The target is an SseB family protein from Saccharibacillus.

Target sequence: MTEEQDQQRQQQVREAADLAAHFDVTVEQAREMQFAEGQTLIWTEAFKLDSWLILMKPSDDPQQPEPFFGNMDGHGWAFLFTDPMHAQVFGRNNNLVTPGGNVLIAKMKVDAMISWLEEIGRSGLYGARFNEGEQGWFIPVDGLRAMQDYVEIQETRRKELEADE

Starting minibinder sequence: MRRRRRYASDGWEAVDLEVELPPSDDDDDDDDPWVRLIALGRKADADDDDDPWFSDEEAELLEREYRERLRRERREWRRGRWRR

Structure prediction before any mutation:
């Protein structure tokens, strides 16, 4: 392994750890706020990401990958993550791994992910769970675009107020 | 038999839904809805079925960096660094 490859791997590890910690703290702080303020805080950070990760099913056919959908209370859920650390923890904790113990994910631009989830919603998908676990949050898929629009408006207003002093 | 009978609802039951792949990656990376399928914890090109997402050394680094960053983020939040 070359020195350059080692440095790239270590940087990827740090980035995953940084994102995971950032979102876990963000959720902790959001839980001390009023619900709407806390949701705005979490989603503001989530929509700053370029891409999201989604849990995929282990499959023998890599040309036909499909997300893993879980059932809770009669609702179908997809599992999304802000970073690879959360994905690995979730997959391992729930034994959602390949025979070799690997967690399969797909990485997708946020806009494309939302469109895809909305399309799956017509087949019965109810919602998406992000970083599922102690510091997880969730949303119905038909609410994703509305939340995206809402936090964009609120972020624009906040930046205008801070610039005016 | 860990928590089967007495704790039967501790896992996620799979649901089968009809899914079409998103429109494929024709040209531009900025417009590509599908980045690629990624196997976490497998080394590239290896047919090895080892457990770890990362090597043992990388897993230790990940945990150390996560905890260090977690402590830093919590400290910054307590100082009022975060805005609503």
């Amino acid at each position: 392994m070359t020195e350059e490859q080692d440095q790239q791997r270590q940087q990827q590890v740090r980035e995953a750890a940084d994102l995971a910690a950032h979102f876990d703290v963000t959720v902790e702080q959001a839980r001390e706020m009023q619900f709407a303020e806390g949701q705005t805080l979490i989603w503001t950070e989530a929509f700053k990401l370029d891409s999201w990760l989604i849990l995929m099913k282990p499959s023998d056919d890599p040309q036909q990958p499909e997300p893993f959908f879980g059932n809770m209370d009669g609702h179908g859920w997809a599992f999304l993550f802000t970073d690879p650390m959360h994905a690995q923890v979730f997959g391992r904790n729930n034994n959602l791994v390949t025979p070799g113990g690997n967690v399969l994910i797909a990485k997708m631009k946020v806009d494309a992910m939302i469109s895809w989830l909305e399309e799956i919603g017509r087949s019965g998908l109810y919602g998406a769970r992000f970083n599922e676990g102690e510091q997880g949050w969730f949303i119905p898929v038909d609410g994703l675009r509305a939340m995206q629009d809402y936090v964009e408006i609120q972020e624009t207003r906040r930046k205008e107020l801070e610039a005016d002093e | 038999m860990r928590r089967r009978r007495r704790y039967a609802s501790d896992g996620w039951e799979a649901v089968d839904l009809e899914v079409e792949l998103p429109p494929s990656d024709d040209d531009d990376d900025d417009d590509d809805p599908w980045v690629r399928l990624i196997a976490l914890g497998r080394k590239a090109d290896a047919d090895d079925d080892d457990d770890p997402w990362f090597s043992d050394e990388e897993a230790e680094l990940l945990e150390r960096e996560y905890r260090e960053r977690l402590r830093r983020e919590r400290r910054e939040w307590r100082r009022g660094r975060w805005r609503r």

All structures and binding effects described here are computed predictions, and none has been measured.

What happens when the binder takes W12V and L61E together? Its loop residue W12 lies against the target's F68, G70, N71, M72, F79, F90, R129 and E132, while L61, in the helix, touches target V13.

Prediction: Binding is essentially unchanged. V12 reaches only F68 and F79, and E61 still meets V13. A salt bridge appears between binder R81 and target E32, but the contacts do not clearly explain why losing the large ring costs so little.

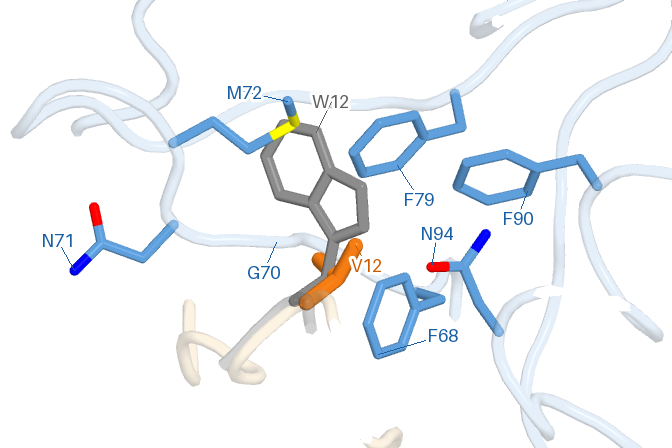
W12V near target F68, F79 and F90, with the old side chain gray, the new one orange and target residues blue. Dashes in these pictures mark polar contacts in a single prediction; the description keeps to bonds found in a majority of the models.

How does a mutant with R36T and D51L fare? Binder R36, in the strand, only grazes target I105, A106 and K107, and loop residue D51 has no lasting contact.

Prediction: It is expected to bind about as well as the parent sequence. T36 forms a backbone hydrogen bond with target K107, which needs no particular side chain, and L51 finds no steady partner.

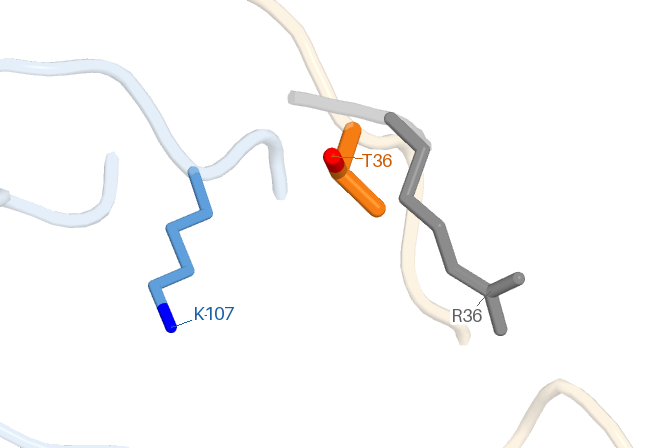
R36T beside target K107.

What does W77Y do to a binder helix position that rests on target Q29?

Prediction: Binding is roughly unchanged, though the mutant cannot be placed on the target with confidence. Whether the smaller ring keeps the contact is uncertain.

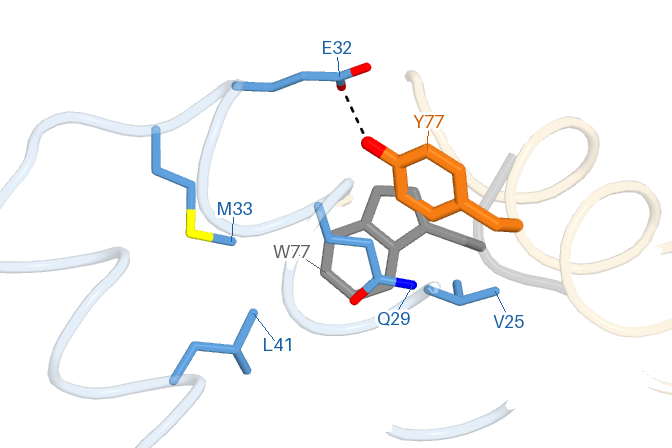
W77Y with target V25, Q29 and E32.

What follows from E13R with L62K? Binder E13 makes a backbone hydrogen bond with target N71, and L62 nestles against target V13, A16, A17 and M85.

Prediction: The mutant is predicted to bind worse, and its pose is unreliable. A charged lysine plausibly suits that nonpolar patch poorly, but the charge reversal at position 13 could also contribute.

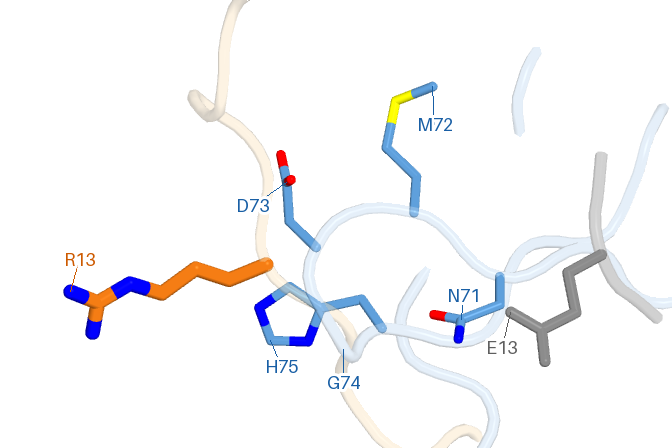
E13R near target N71, M72 and D73, with the mutant overlaid on the earlier pose.

What is the effect of E73Y, where the binder's helix touches target V25 through a glutamate?

Prediction: The effect is strongly positive, and this mutant becomes the parent sequence. Y73 lies along target D18, A21, H22 and V25 and hydrogen-bonds to D18. Tyrosine probably fits because its ring covers the helix surface while its hydroxyl can pair with an acid, which glutamate would tend to repel.

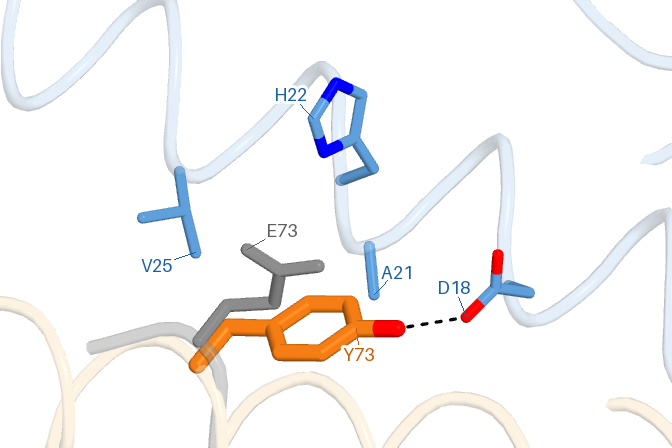
E73Y with target D18, A21, H22 and V25.

How does the binder's strand respond to V35Q and L40Y? In the current parent's model, V35 has no stable contact and L40 leans on target I105.

Prediction: Binding stays about the same. Neither new side chain settles on the target, so the added polarity and bulk seem to go unused.

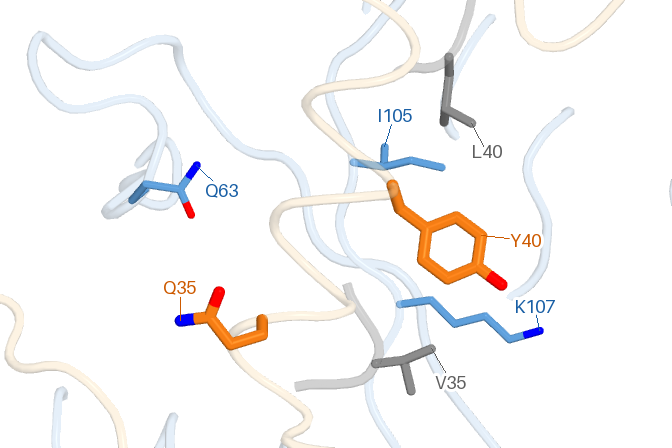
L40Y and V35Q near target Q63, I105 and K107, with the old binder overlaid on the new pose.

What if the binder takes W34I and W77L? Loop residue W34 sits on target M108 and W116, and W77 spans target V25, E28, Q29 and E32.

Prediction: Binding is improved, and both mutations are carried forward. I34 only brushes K107, M108 and K109, while L77 retains V25 and Q29. Binder P23 and V35 now reach target W116 and M108, respectively. Less bulk may let neighbours settle closer, though neither mutation can be credited alone.

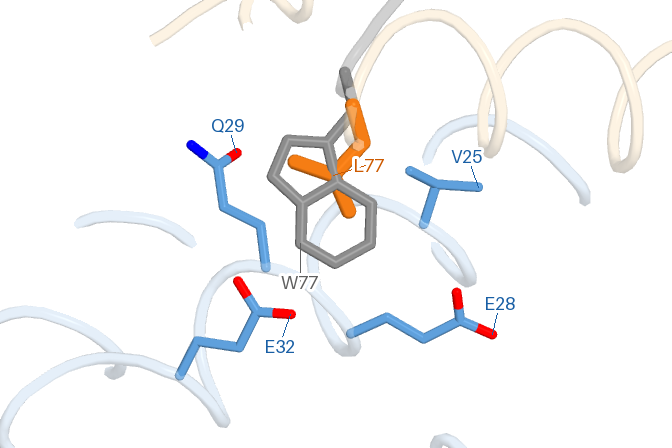
W77L with target V25, E28, Q29 and E32.

Where do D51Q and L77T lead? Binder D51 now has a hydrogen bond involving backbone with target R9, and L77 covers target V25 and Q29.

Prediction: Binding is reduced, so the parent sequence stays. Q51 bonds to target N102 instead, and T77 keeps Q29 but loses V25. Threonine may be too short and polar to cover that valine, although Q51 could share the cost.

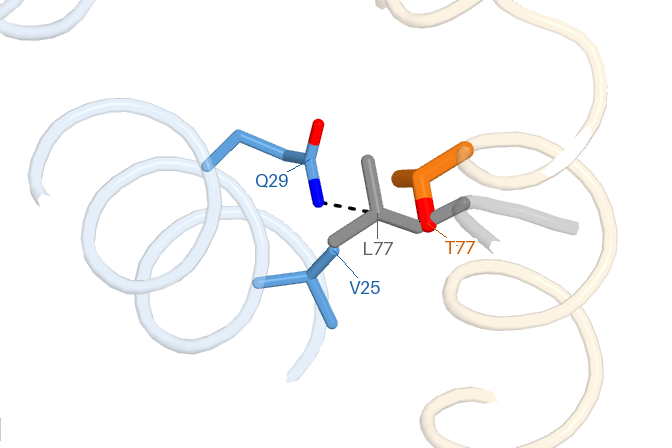
L77T with target V25 and Q29.

Does V15I make a difference? This binder loop residue touches target F69 and N71 and pairs with the backbone of F69.

Prediction: Binding is practically unchanged. I15 makes the same contacts, so its extra carbon apparently adds little.

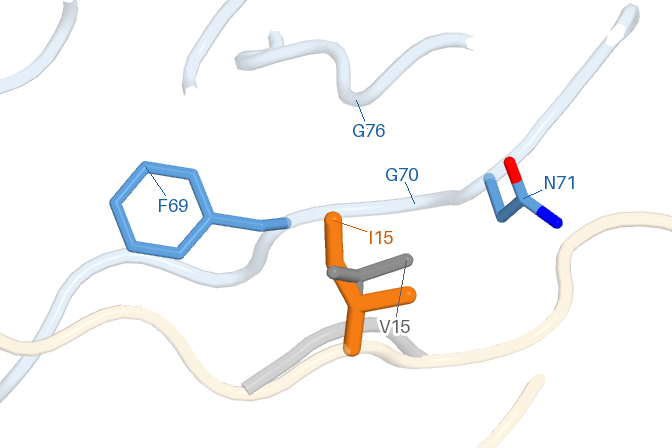
V15I with target F69, G70 and N71.

What comes of A39Y with A59L? Binder A39, in the strand, is scarcely in contact with target V103 and L104, and A59, in the helix, just skims target Q88.

Prediction: This mutant is predicted to bind better and becomes the parent sequence. Y39 rests against target T98, N102 and L104, and L59 against Q88. Both larger side chains seem to fill space that alanine leaves open, but their separate contributions are unknown.

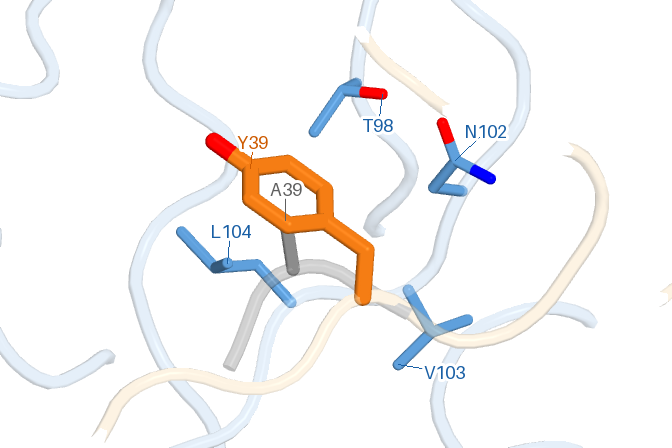
A39Y with target T98, N102, V103 and L104.

How does L62I play out in the binder's helix, where leucine contacts target V13, A16, A17, P84 and M85?

Prediction: The effect is about neutral. I62 loses P84 but keeps the rest. Together with the lysine mutant, this suggests that nonpolar character matters more here than exact branching.

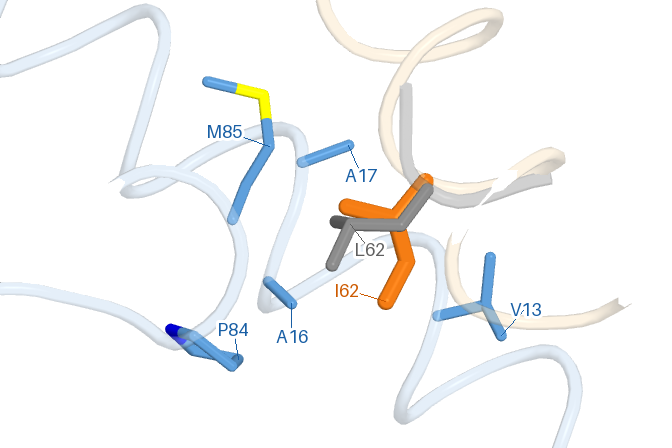
L62I with target V13, A16, A17, P84 and M85.

What about V15I combined with P33A? Binder V15 still sits on target F69 and N71, and loop residue P33 hardly reaches target K109.

Prediction: The effect is negative. Contacts at both positions stay the same, but the neighbouring salt bridge from binder D32 to target K109 disappears. Since V15I alone was neutral in an earlier parent, P33A is the likelier cause, perhaps because proline stiffens the loop.

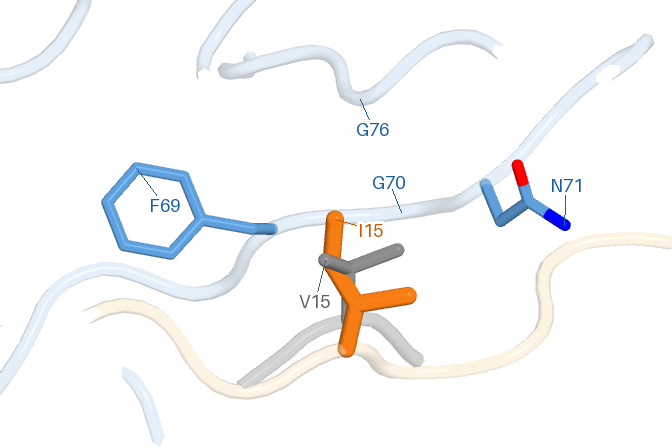
V15I beside target F69, G70 and N71.

What does R84Q change at the binder's C-terminus, where arginine makes only glancing contact with target H22 and E45?

Prediction: Binding is much the same. Q84 touches target L41, but a chain end is probably too mobile for this to count for much.

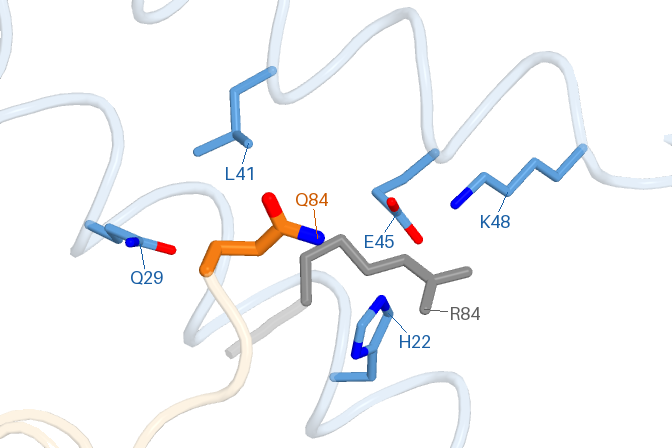
R84Q with target H22, L41 and E45.

How does V15I fare alongside I38V? Binder V15 contacts target F69 and N71, while strand residue I38 pairs with the backbone of target I105 and touches I105 and K107.

Prediction: The mutant is expected to bind about as well as its parent. I15 again matches valine's contacts. V38 loses K107 but keeps its packing and backbone bond with I105, which may be what matters.

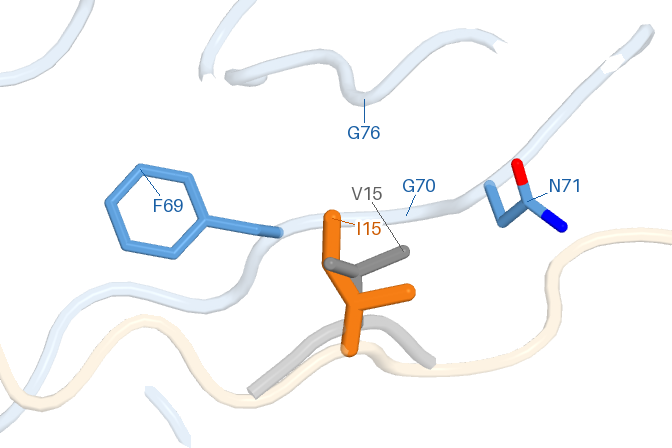
V15I near target F69, N71 and G76.

What results from L40H with E58L? Binder L40 contacts target P84, Q88, V103 and I105 and hydrogen-bonds with N102 and V103. In the helix, E58 touches target V13 and forms a salt bridge with target R9.

Prediction: Binding is reduced. H40 keeps P84, I105 and the V103 backbone bond but loses its other contacts. L58 lies against R9, Q10 and V13 without the salt bridge. Either a poorer fit at position 40 or the lost charge pair could be responsible.

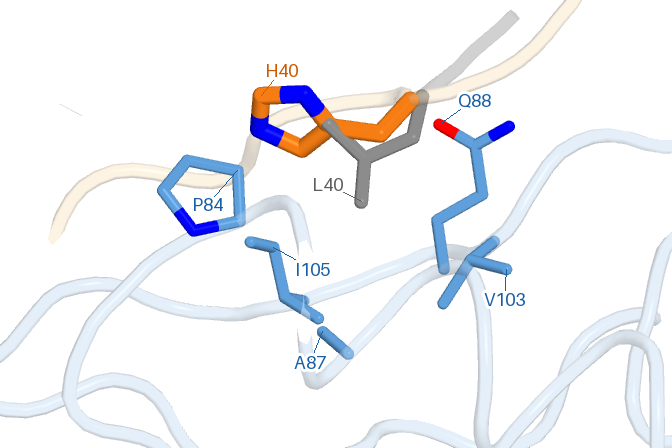
L40H with target P84, Q88, V103 and I105.

The best design overall carries W34I, A39Y, A59L, E73Y and W77L. It is predicted to bind far better than the starting sequence, and its interface is modelled with confidence.

Final sequence: MRRRRRYASDGWEAVDLEVELPPSDDDDDDDDPIVRLIYLGRKADADDDDDPWFSDEELELLEREYRERLRRYRRELRRGRWRR

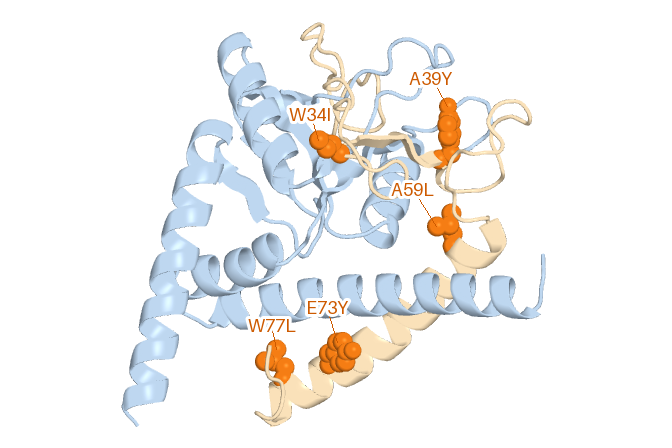
The final complex, with the target pale blue, the binder pale orange and the mutated side chains as orange spheres.

The predictions favor a binder helix that follows the target's helix from R9 to Q29. The clearest gain is tyrosine at binder position 73, covering target A21, H22 and V25 and bonding to D18. The models also support leucine or isoleucine at 62, leucine at 77 and, less certainly, glutamate at 58 opposite target R9.

The binder's strand pairs with the target's backbone from V103 to K107, with leucine at 40 and isoleucine or valine at 38 resting on I105. Binder Y39 and L59 are favored as a pair, as are I34 and L77. In the early loop, valine or isoleucine at 15 suits target F69, while W12 covers a broad patch but may be replaceable.

The predictions caution against lysine at 62, threonine at 77, histidine at 40 and removing P33 or E58, although each of these was tested only alongside another mutation.